# Nanobody contacts on an actinomycete glutathione S-transferase domain protein

A leucine in one of the target's helices marked the middle of this site, with a tyrosine and a proline-rich loop nearby and charged residues off to the side. The target was a glutathione S-transferase domain protein from Actinomycetes, and the binder was a 118-residue nanobody (VHH). All structures here were generated by modelling, and the effects on binding were predicted from them rather than measured.

Target sequence: MAAHHCELLAHICGEAEWLAAQASSAHTPPSLEEVGFIHLSAPRQVHVPANLLYAGRDDLVLLLVEPGRIEAPIRWEQGVPPAADGSLFPHLYGPLPCAAVRGARPYRPGPDGAFAPLEL

Starting nanobody: QVQLQESGGGLVQAGGSLRLSCAASGYTVSGNYNGWYRQAPGKEREFVAAITPNGIIQYADSVKGRFTISRDNAKNTVYLQMNSLKPEDTAVYYCAAFVPSGDGSWYWGQGTQVTVSS

Modelled complex:
Amino acid sequence: MAAHHCELLAHICGEAEWLAAQASSAHTPPSLEEVGFIHLSAPRQVHVPANLLYAGRDDLVLLLVEPGRIEAPIRWEQGVPPAADGSLFPHLYGPLPCAAVRGARPYRPGPDGAFAPLEL
Amino acid sequence: QVQLQESGGGLVQAGGSLRLSCAASGYTVSGNYNGWYRQAPGKEREFVAAITPNGIIQYADSVKGRFTISRDNAKNTVYLQMNSLKPEDTAVYYCAAFVPSGDGSWYWGQGTQVTVSS
């Protein structure tokens, strides 16, 4: 039962985008208009889209998202891109309030060029 | 400005083949995520195939063995070869790219209609 699930979720965005979101109280990345949801990940998943989509980027932040502080629905659906093992990803069907972001940290590839899972 | 322009769609009989092309400008297809998605009427857009920045190729289970994604770096173009087409493949096919410059955004083409008649 996920009703009192205390695990944080993760969101990848650019440093500049996070600064802009803080000025406006909510993060509304382009996906929200394009497909109706924001891409989130479980901590153990976040490196999957990072390595598939963000290879070579060193200007990312990883937002730690508390789902209990979000009123919009979160649905676990096939990822974009899908995970090779078929696991589902959380999609947030509304804006991400900055108040739901518990922390933000730089998210950089390691020496081998690969992004690591989020360690909490 | 990133632009993606699909071509090659059309009407084809079941069992037939089509080759879709996606001409890209404003970025280089090599080293970036490029993919094909499709949307049938009344359904959500679904993943079809992709090439990752590191050259890994992915397919949806429904198209494995029938569709082949490729790219021509000299022409800056991504292809989707579609064989053994089924009526269930009828959809608008969109070329997609994820370009990590600036905000790191998805870019989509206008779509090309593929209609597979029985």

Residues are numbered sequentially along each chain, with no antibody numbering scheme. Each mutant was made from the incumbent, meaning the best design up to that point, and compared with it. Mutations always refer to the binder.

## Contacts from CDR1 and CDR3

Y33H changed a CDR1 tyrosine that lay against target L53 and P81. This mutation within the binding region was predicted to disfavor binding, and the starting design remained the incumbent. The mutant could not be placed on the target with confidence. Histidine is smaller and more polar than tyrosine, so it probably made a poorer cover for the nonpolar leucine and proline.

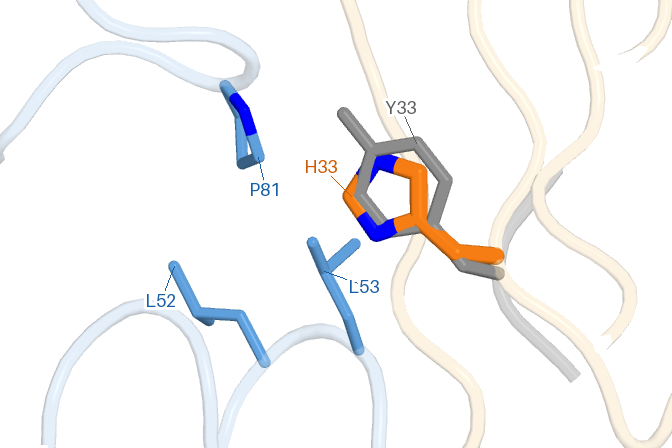
Y33H beside target L52, L53 and P81, with the old side chain in gray, the new one in orange and target residues in blue. Here and below, any dashes link polar atoms that lie close in one sampled model; some don't hold up in repeat predictions, and the text doesn't count them.

G102N added a side chain to a CDR3 glycine whose backbone was hydrogen-bonded to target R57. Taken on its own, it appeared binding-neutral in the prediction, and it was not adopted. The asparagine only grazed R57, and the hydrogen bond was no longer seen. The contacts did not explain why that loss cost so little.

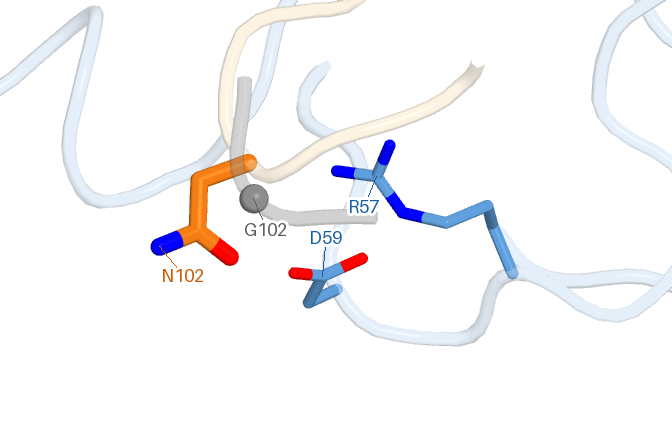
G102N with target R57 and D59.

W106K replaced the CDR3 tryptophan that rested on target L53, V80 and P81. Given this mutation, the binder was expected to bind the target worse, so W106 stayed. No reliable pose emerged. A broad indole ring can cover several nonpolar side chains at once, whereas lysine likely left them exposed and brought a charge into a greasy patch.

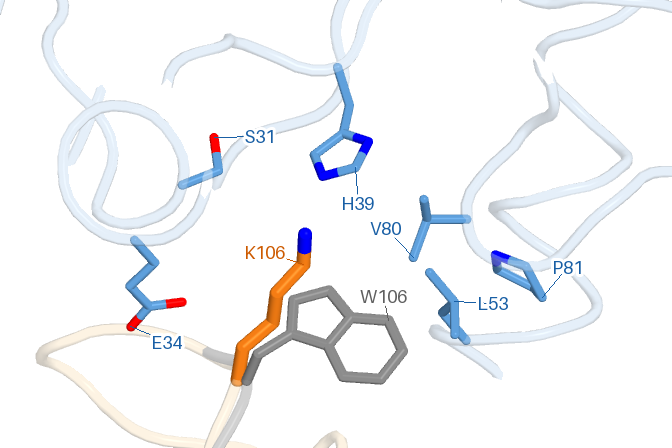
W106K laid onto the incumbent's pose, with target S31, E34, H39, L53, V80 and P81.

F98I altered the CDR3 phenylalanine packed against target L53 and Y54. It left the predicted hold on the target looser than the incumbent's and was dropped. The model found no convincing arrangement for the complex. Isoleucine is also hydrophobic, which suggested that the reach and flat shape of the phenyl ring mattered as well.

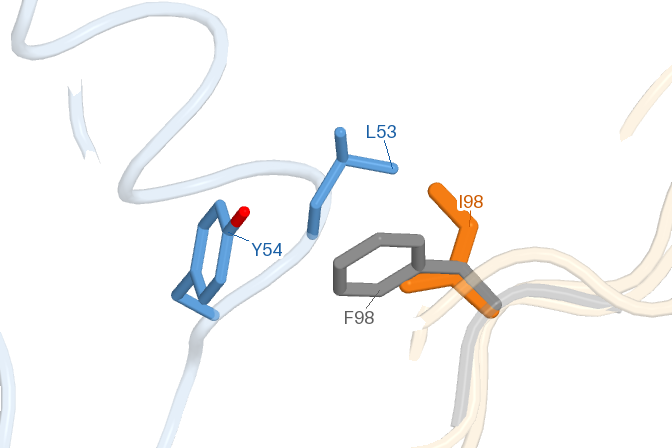
F98I laid onto the incumbent's pose, with target L53 and Y54.

## CDR3 and the charged edge

S105R lengthened a CDR3 serine that had only brushed target P30. There was reason to expect stronger binding, and this mutant became the incumbent. The arginine packed against target E34 and formed a salt bridge with it. Its long, positively charged side chain could reach a helix glutamate that serine could not, a plausible source of the gain in this design.

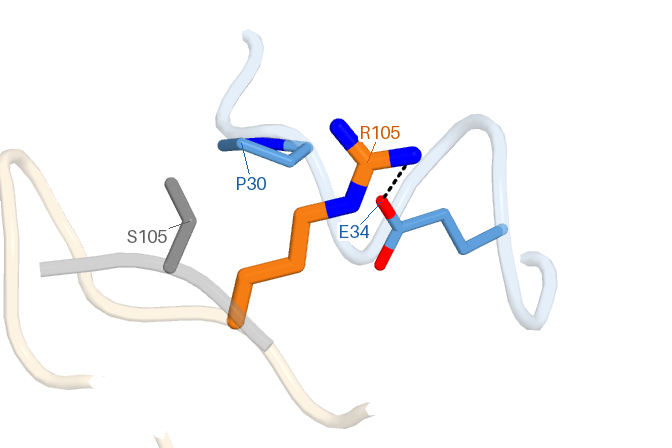
S105R with target P30 and E34.

G102S returned to the glycine whose backbone bonded to target R57. This mutation was predicted to disfavor binding and was discarded. The serine made no lasting contact with the target. Binder D103 also lost its packing on target E17 and a hydrogen bond to the backbone of target G14, while binder Y33 lost touch with target L52. Such scattered losses suggested a shift in the loop, although the contacts did not show why asparagine had been better tolerated in the starting design.

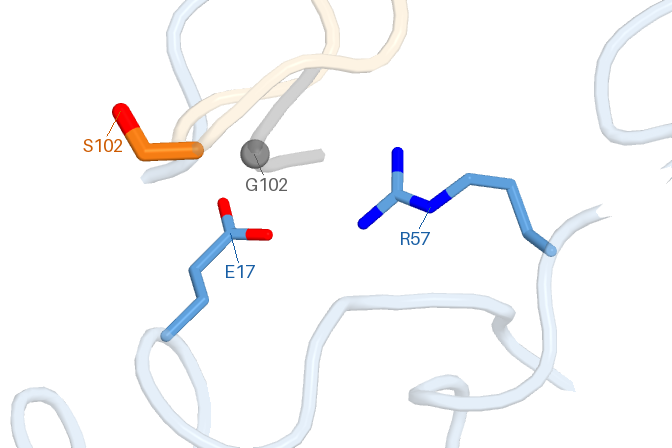
G102S with target E17 and R57.

P100S replaced a CDR3 proline that lay against target Y54 and hydrogen-bonded through its backbone to target R57. Taken on its own, it appeared to favor binding in the model, and it joined S105R in the incumbent. Serine kept both interactions, so the contacts did not account for the improvement. A small, uncharged residue without proline's ring may have let the loop settle more comfortably.

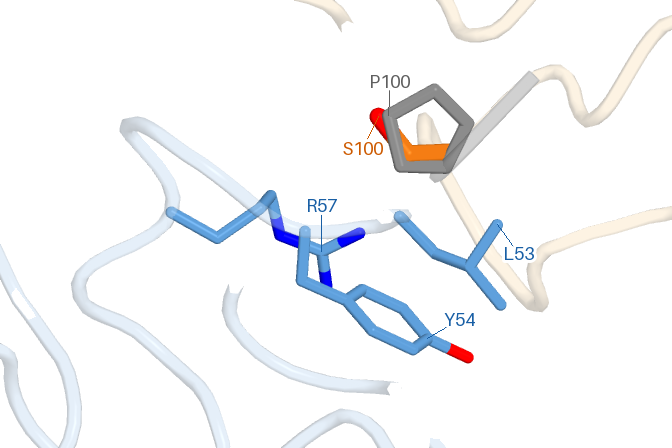
P100S with target L53, Y54 and R57.

D103K reversed the charge of a CDR3 aspartate that sat against target E17, close to that residue's own negative charge. With lysine there, the binder was predicted to bind far worse, and D103 was kept. The mutant had no dependable pose, even though the swap looked like a way to turn repulsion into attraction. The aspartate may have helped shape the loop, or the longer lysine may not have fitted. One nearby charge was a poor guide to the result.

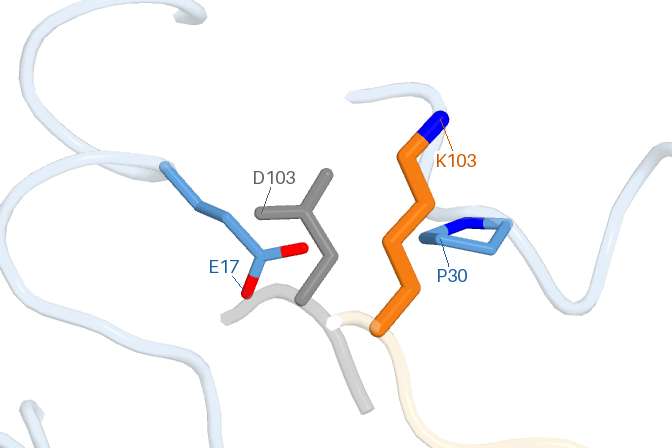
D103K with target E17 and P30.

S100D put an acid in place of the recently adopted serine, which touched target Y54 and bonded through its backbone to target R57. The computed hold on the target was far looser than the incumbent's, so serine stayed. The complex could not be modelled with confidence. Proline and serine had both been accommodated here, and both are uncharged. A carboxylate pressed against Y54 may have cost more in lost water contacts than the nearby arginine could repay.

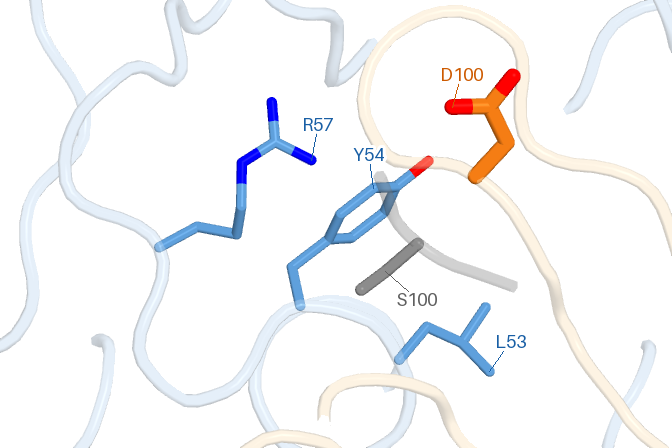
S100D with target L53, Y54 and R57.

## The patch around target L53

Y33D exchanged the CDR1 ring lying on target L53 and P81 for a short acid. There was reason to expect much weaker binding, and the incumbent was unchanged. As with histidine, no trustworthy pose was found. Both replacements were smaller and more polar than tyrosine, consistent with a need for a large ring over this nonpolar surface.

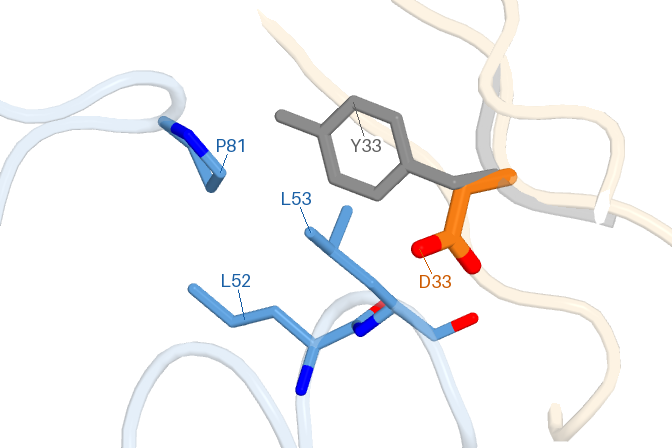
Y33D laid onto the incumbent's pose, with target L52, L53 and P81.

F98I was tried again, now on the P100S/S105R incumbent, where the phenylalanine still packed against target L53 and Y54. The mutation was predicted to disfavor binding heavily and was set aside. Once more the binder's placement was uncertain. The gains elsewhere in CDR3 had apparently not made the ring dispensable.

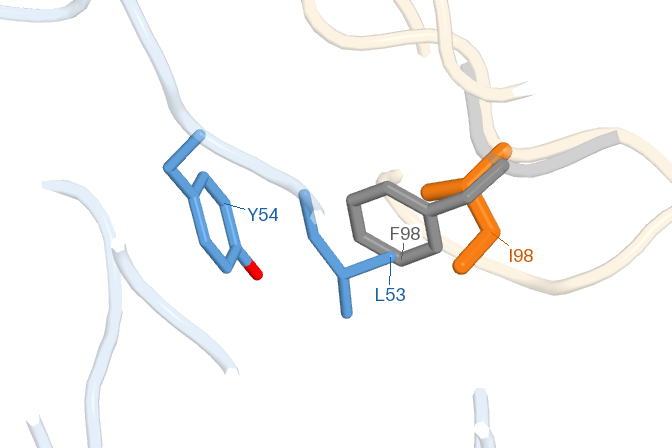
F98I laid onto the P100S/S105R pose, with target L53 and Y54.

F98Q offered target L53 and Y54 a flexible amide in place of the same phenyl ring. Taken on its own, it appeared strongly to disfavor binding in the prediction, and F98 was retained. This mutant also lacked a credible pose. Glutamine has more reach than isoleucine, but it probably supplied too little flat, nonpolar surface for the leucine and tyrosine.

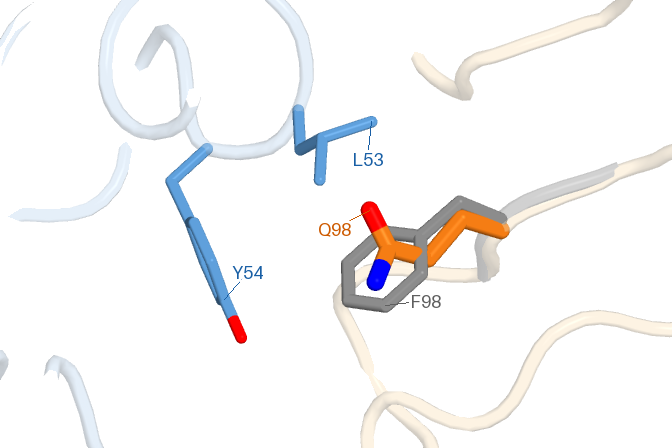
F98Q laid onto the incumbent's pose, with target L53 and Y54.

## CDR2 and CDR3 on either side of the patch

P53A changed a CDR2 proline that rested on target A55. Given this mutation, the binder was expected to bind better, and the incumbent became P53A/P100S/S105R. Binder A53 packed on target L53 and made a backbone-to-backbone hydrogen bond with target L52. Next door, binder N54 gained a hydrogen bond to the backbone of target N51. Proline has no backbone NH to donate and restricts the chain, so alanine likely allowed CDR2 to pair more closely with the target helix.

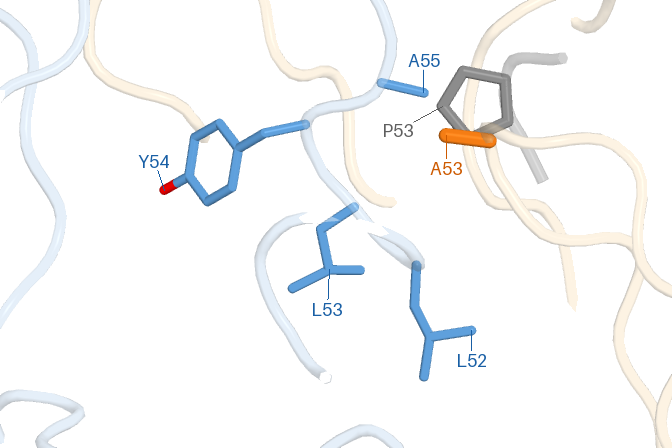
P53A with target L52, L53, Y54 and A55.

R105S restored the original serine in place of the arginine, which by then packed on target P30 and formed the salt bridge with target E34. It left the predicted hold about as it was, and the incumbent kept R105. Serine made only glancing contact with P30 and E34. Binder D103, however, picked up packing on target C13 and P29 and a hydrogen bond to the backbone of target G14. These contacts may have offset the lost salt bridge, so the value of the arginine seemed to depend on the rest of the design.

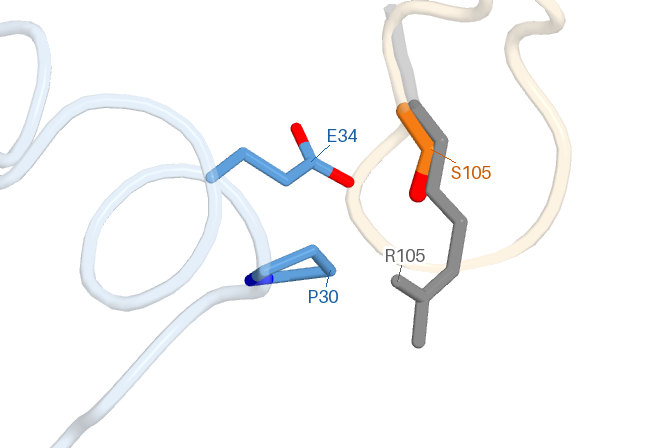
R105S with target P30 and E34.

G102D placed an acid at the CDR3 glycine, whose backbone still bonded to target R57. There was reason to expect weaker binding, and glycine stayed. The aspartate formed no salt bridge with R57, nor any other persistent contact with the target. All the replacements tried here gave up the backbone bond, suggesting that glycine's flexibility helped the loop make it. That loss could not be the whole explanation, since the asparagine mutant had been roughly neutral.

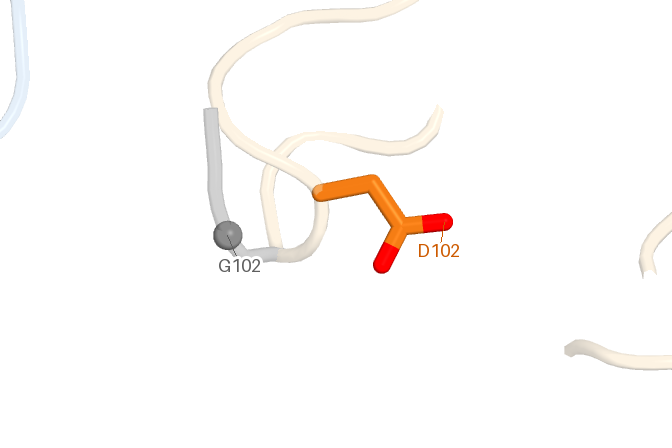
G102D, with no target residue close enough to be drawn.

F98Y added a hydroxyl to the ring that sat against target L53 and Y54. This mutation was predicted to disfavor binding and was not carried forward. Unlike the isoleucine and glutamine mutants, it kept the packing on both residues, and it added a hydrogen bond to Y54. The hydroxyl may have crowded the site or lost more by leaving water than the bond returned. Across these variants, the position appeared to prefer a ring with no polar group.

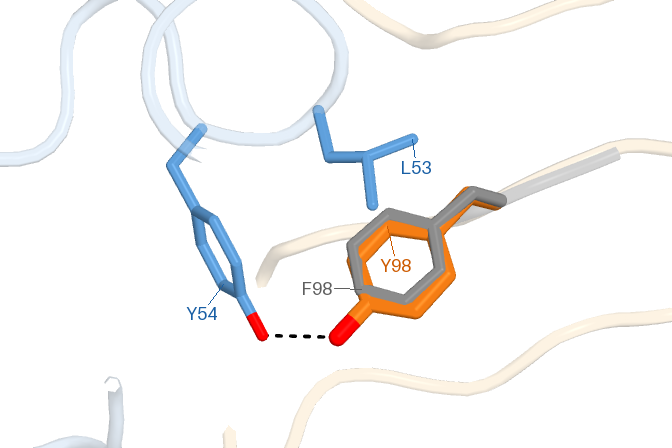
F98Y with target L53 and Y54.

T52A shortened a CDR2 threonine that packed against target L52. Taken on its own, it appeared to favor binding in the model, and it was added to the incumbent. Alanine still packed on L52, and the contacts gave no clear reason for the gain. Removing a hydroxyl and a branch beside the leucine may have made for a closer, less polar fit.

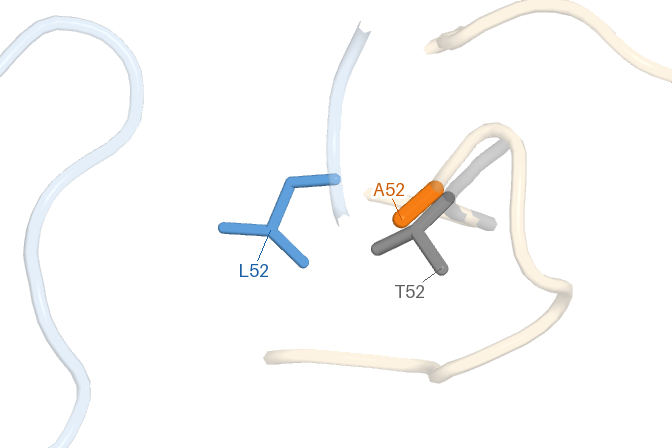
T52A with target L52.

G104Q gave a long side chain to a CDR3 glycine that had scarcely met target P30. With this mutation, the binder was expected to bind worse, and G104 was kept. The glutamine packed on target Y54, and binder S100 gained a hydrogen bond to the backbone of target L53. However, binder G102 lost its bond to target R57, and binder D103 no longer lay against target E17. The loop seemed to have rearranged, giving up more than it gained.

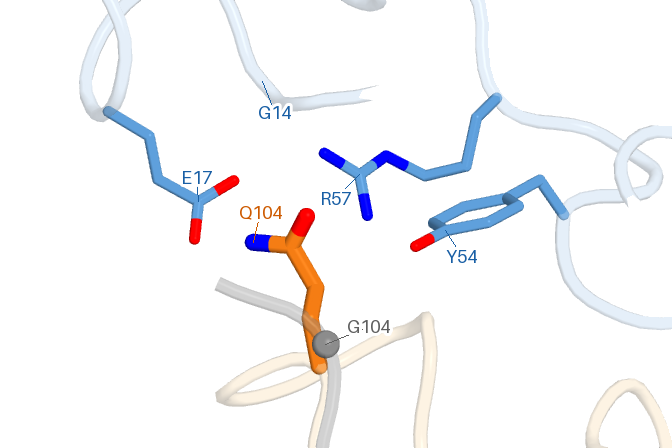
G104Q with target G14, E17, Y54 and R57.

## The whole complex

The best design overall carried T52A/P53A/P100S/S105R. It was predicted to bind far better than the starting nanobody, and its interface was modelled with confidence.

Final nanobody: QVQLQESGGGLVQAGGSLRLSCAASGYTVSGNYNGWYRQAPGKEREFVAAIAANGIIQYADSVKGRFTISRDNAKNTVYLQMNSLKPEDTAVYYCAAFVSSGDGRWYWGQGTQVTVSS

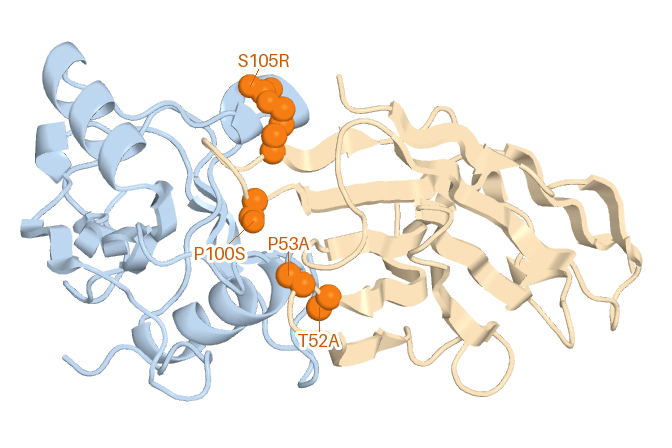
The final complex, with the target in pale blue, the binder in pale orange and the side chains that differ from the start as orange spheres.

## What the target wanted from a binder

The predictions favored aromatic cover around target L53. Binder Y33 and W106 extended that cover toward target P81, and binder F98 toward target Y54. Every replacement tried at these positions lowered predicted binding, including the conservative F98Y. Framework F47 on target P82 and binder Q58 on target L52 also contributed contacts but were not varied.

In CDR2, the predictions favored small residues beside the target helix: alanine at binder positions 52 and 53, with N54 bonding to the backbone of target N51. In CDR3, they favored an uncharged serine at 100 and glycines at 102 and 104, which went with backbone bonds to target R57. Arginine at 105 suited target E34, though serine did about as well in a later design.

The changes to avoid were smaller or more polar residues in the aromatic cluster, bulk at 104, and charges chosen only because an opposite charge lay nearby. Aspartate at 100 or 102 and lysine at 103 all weakened predicted binding.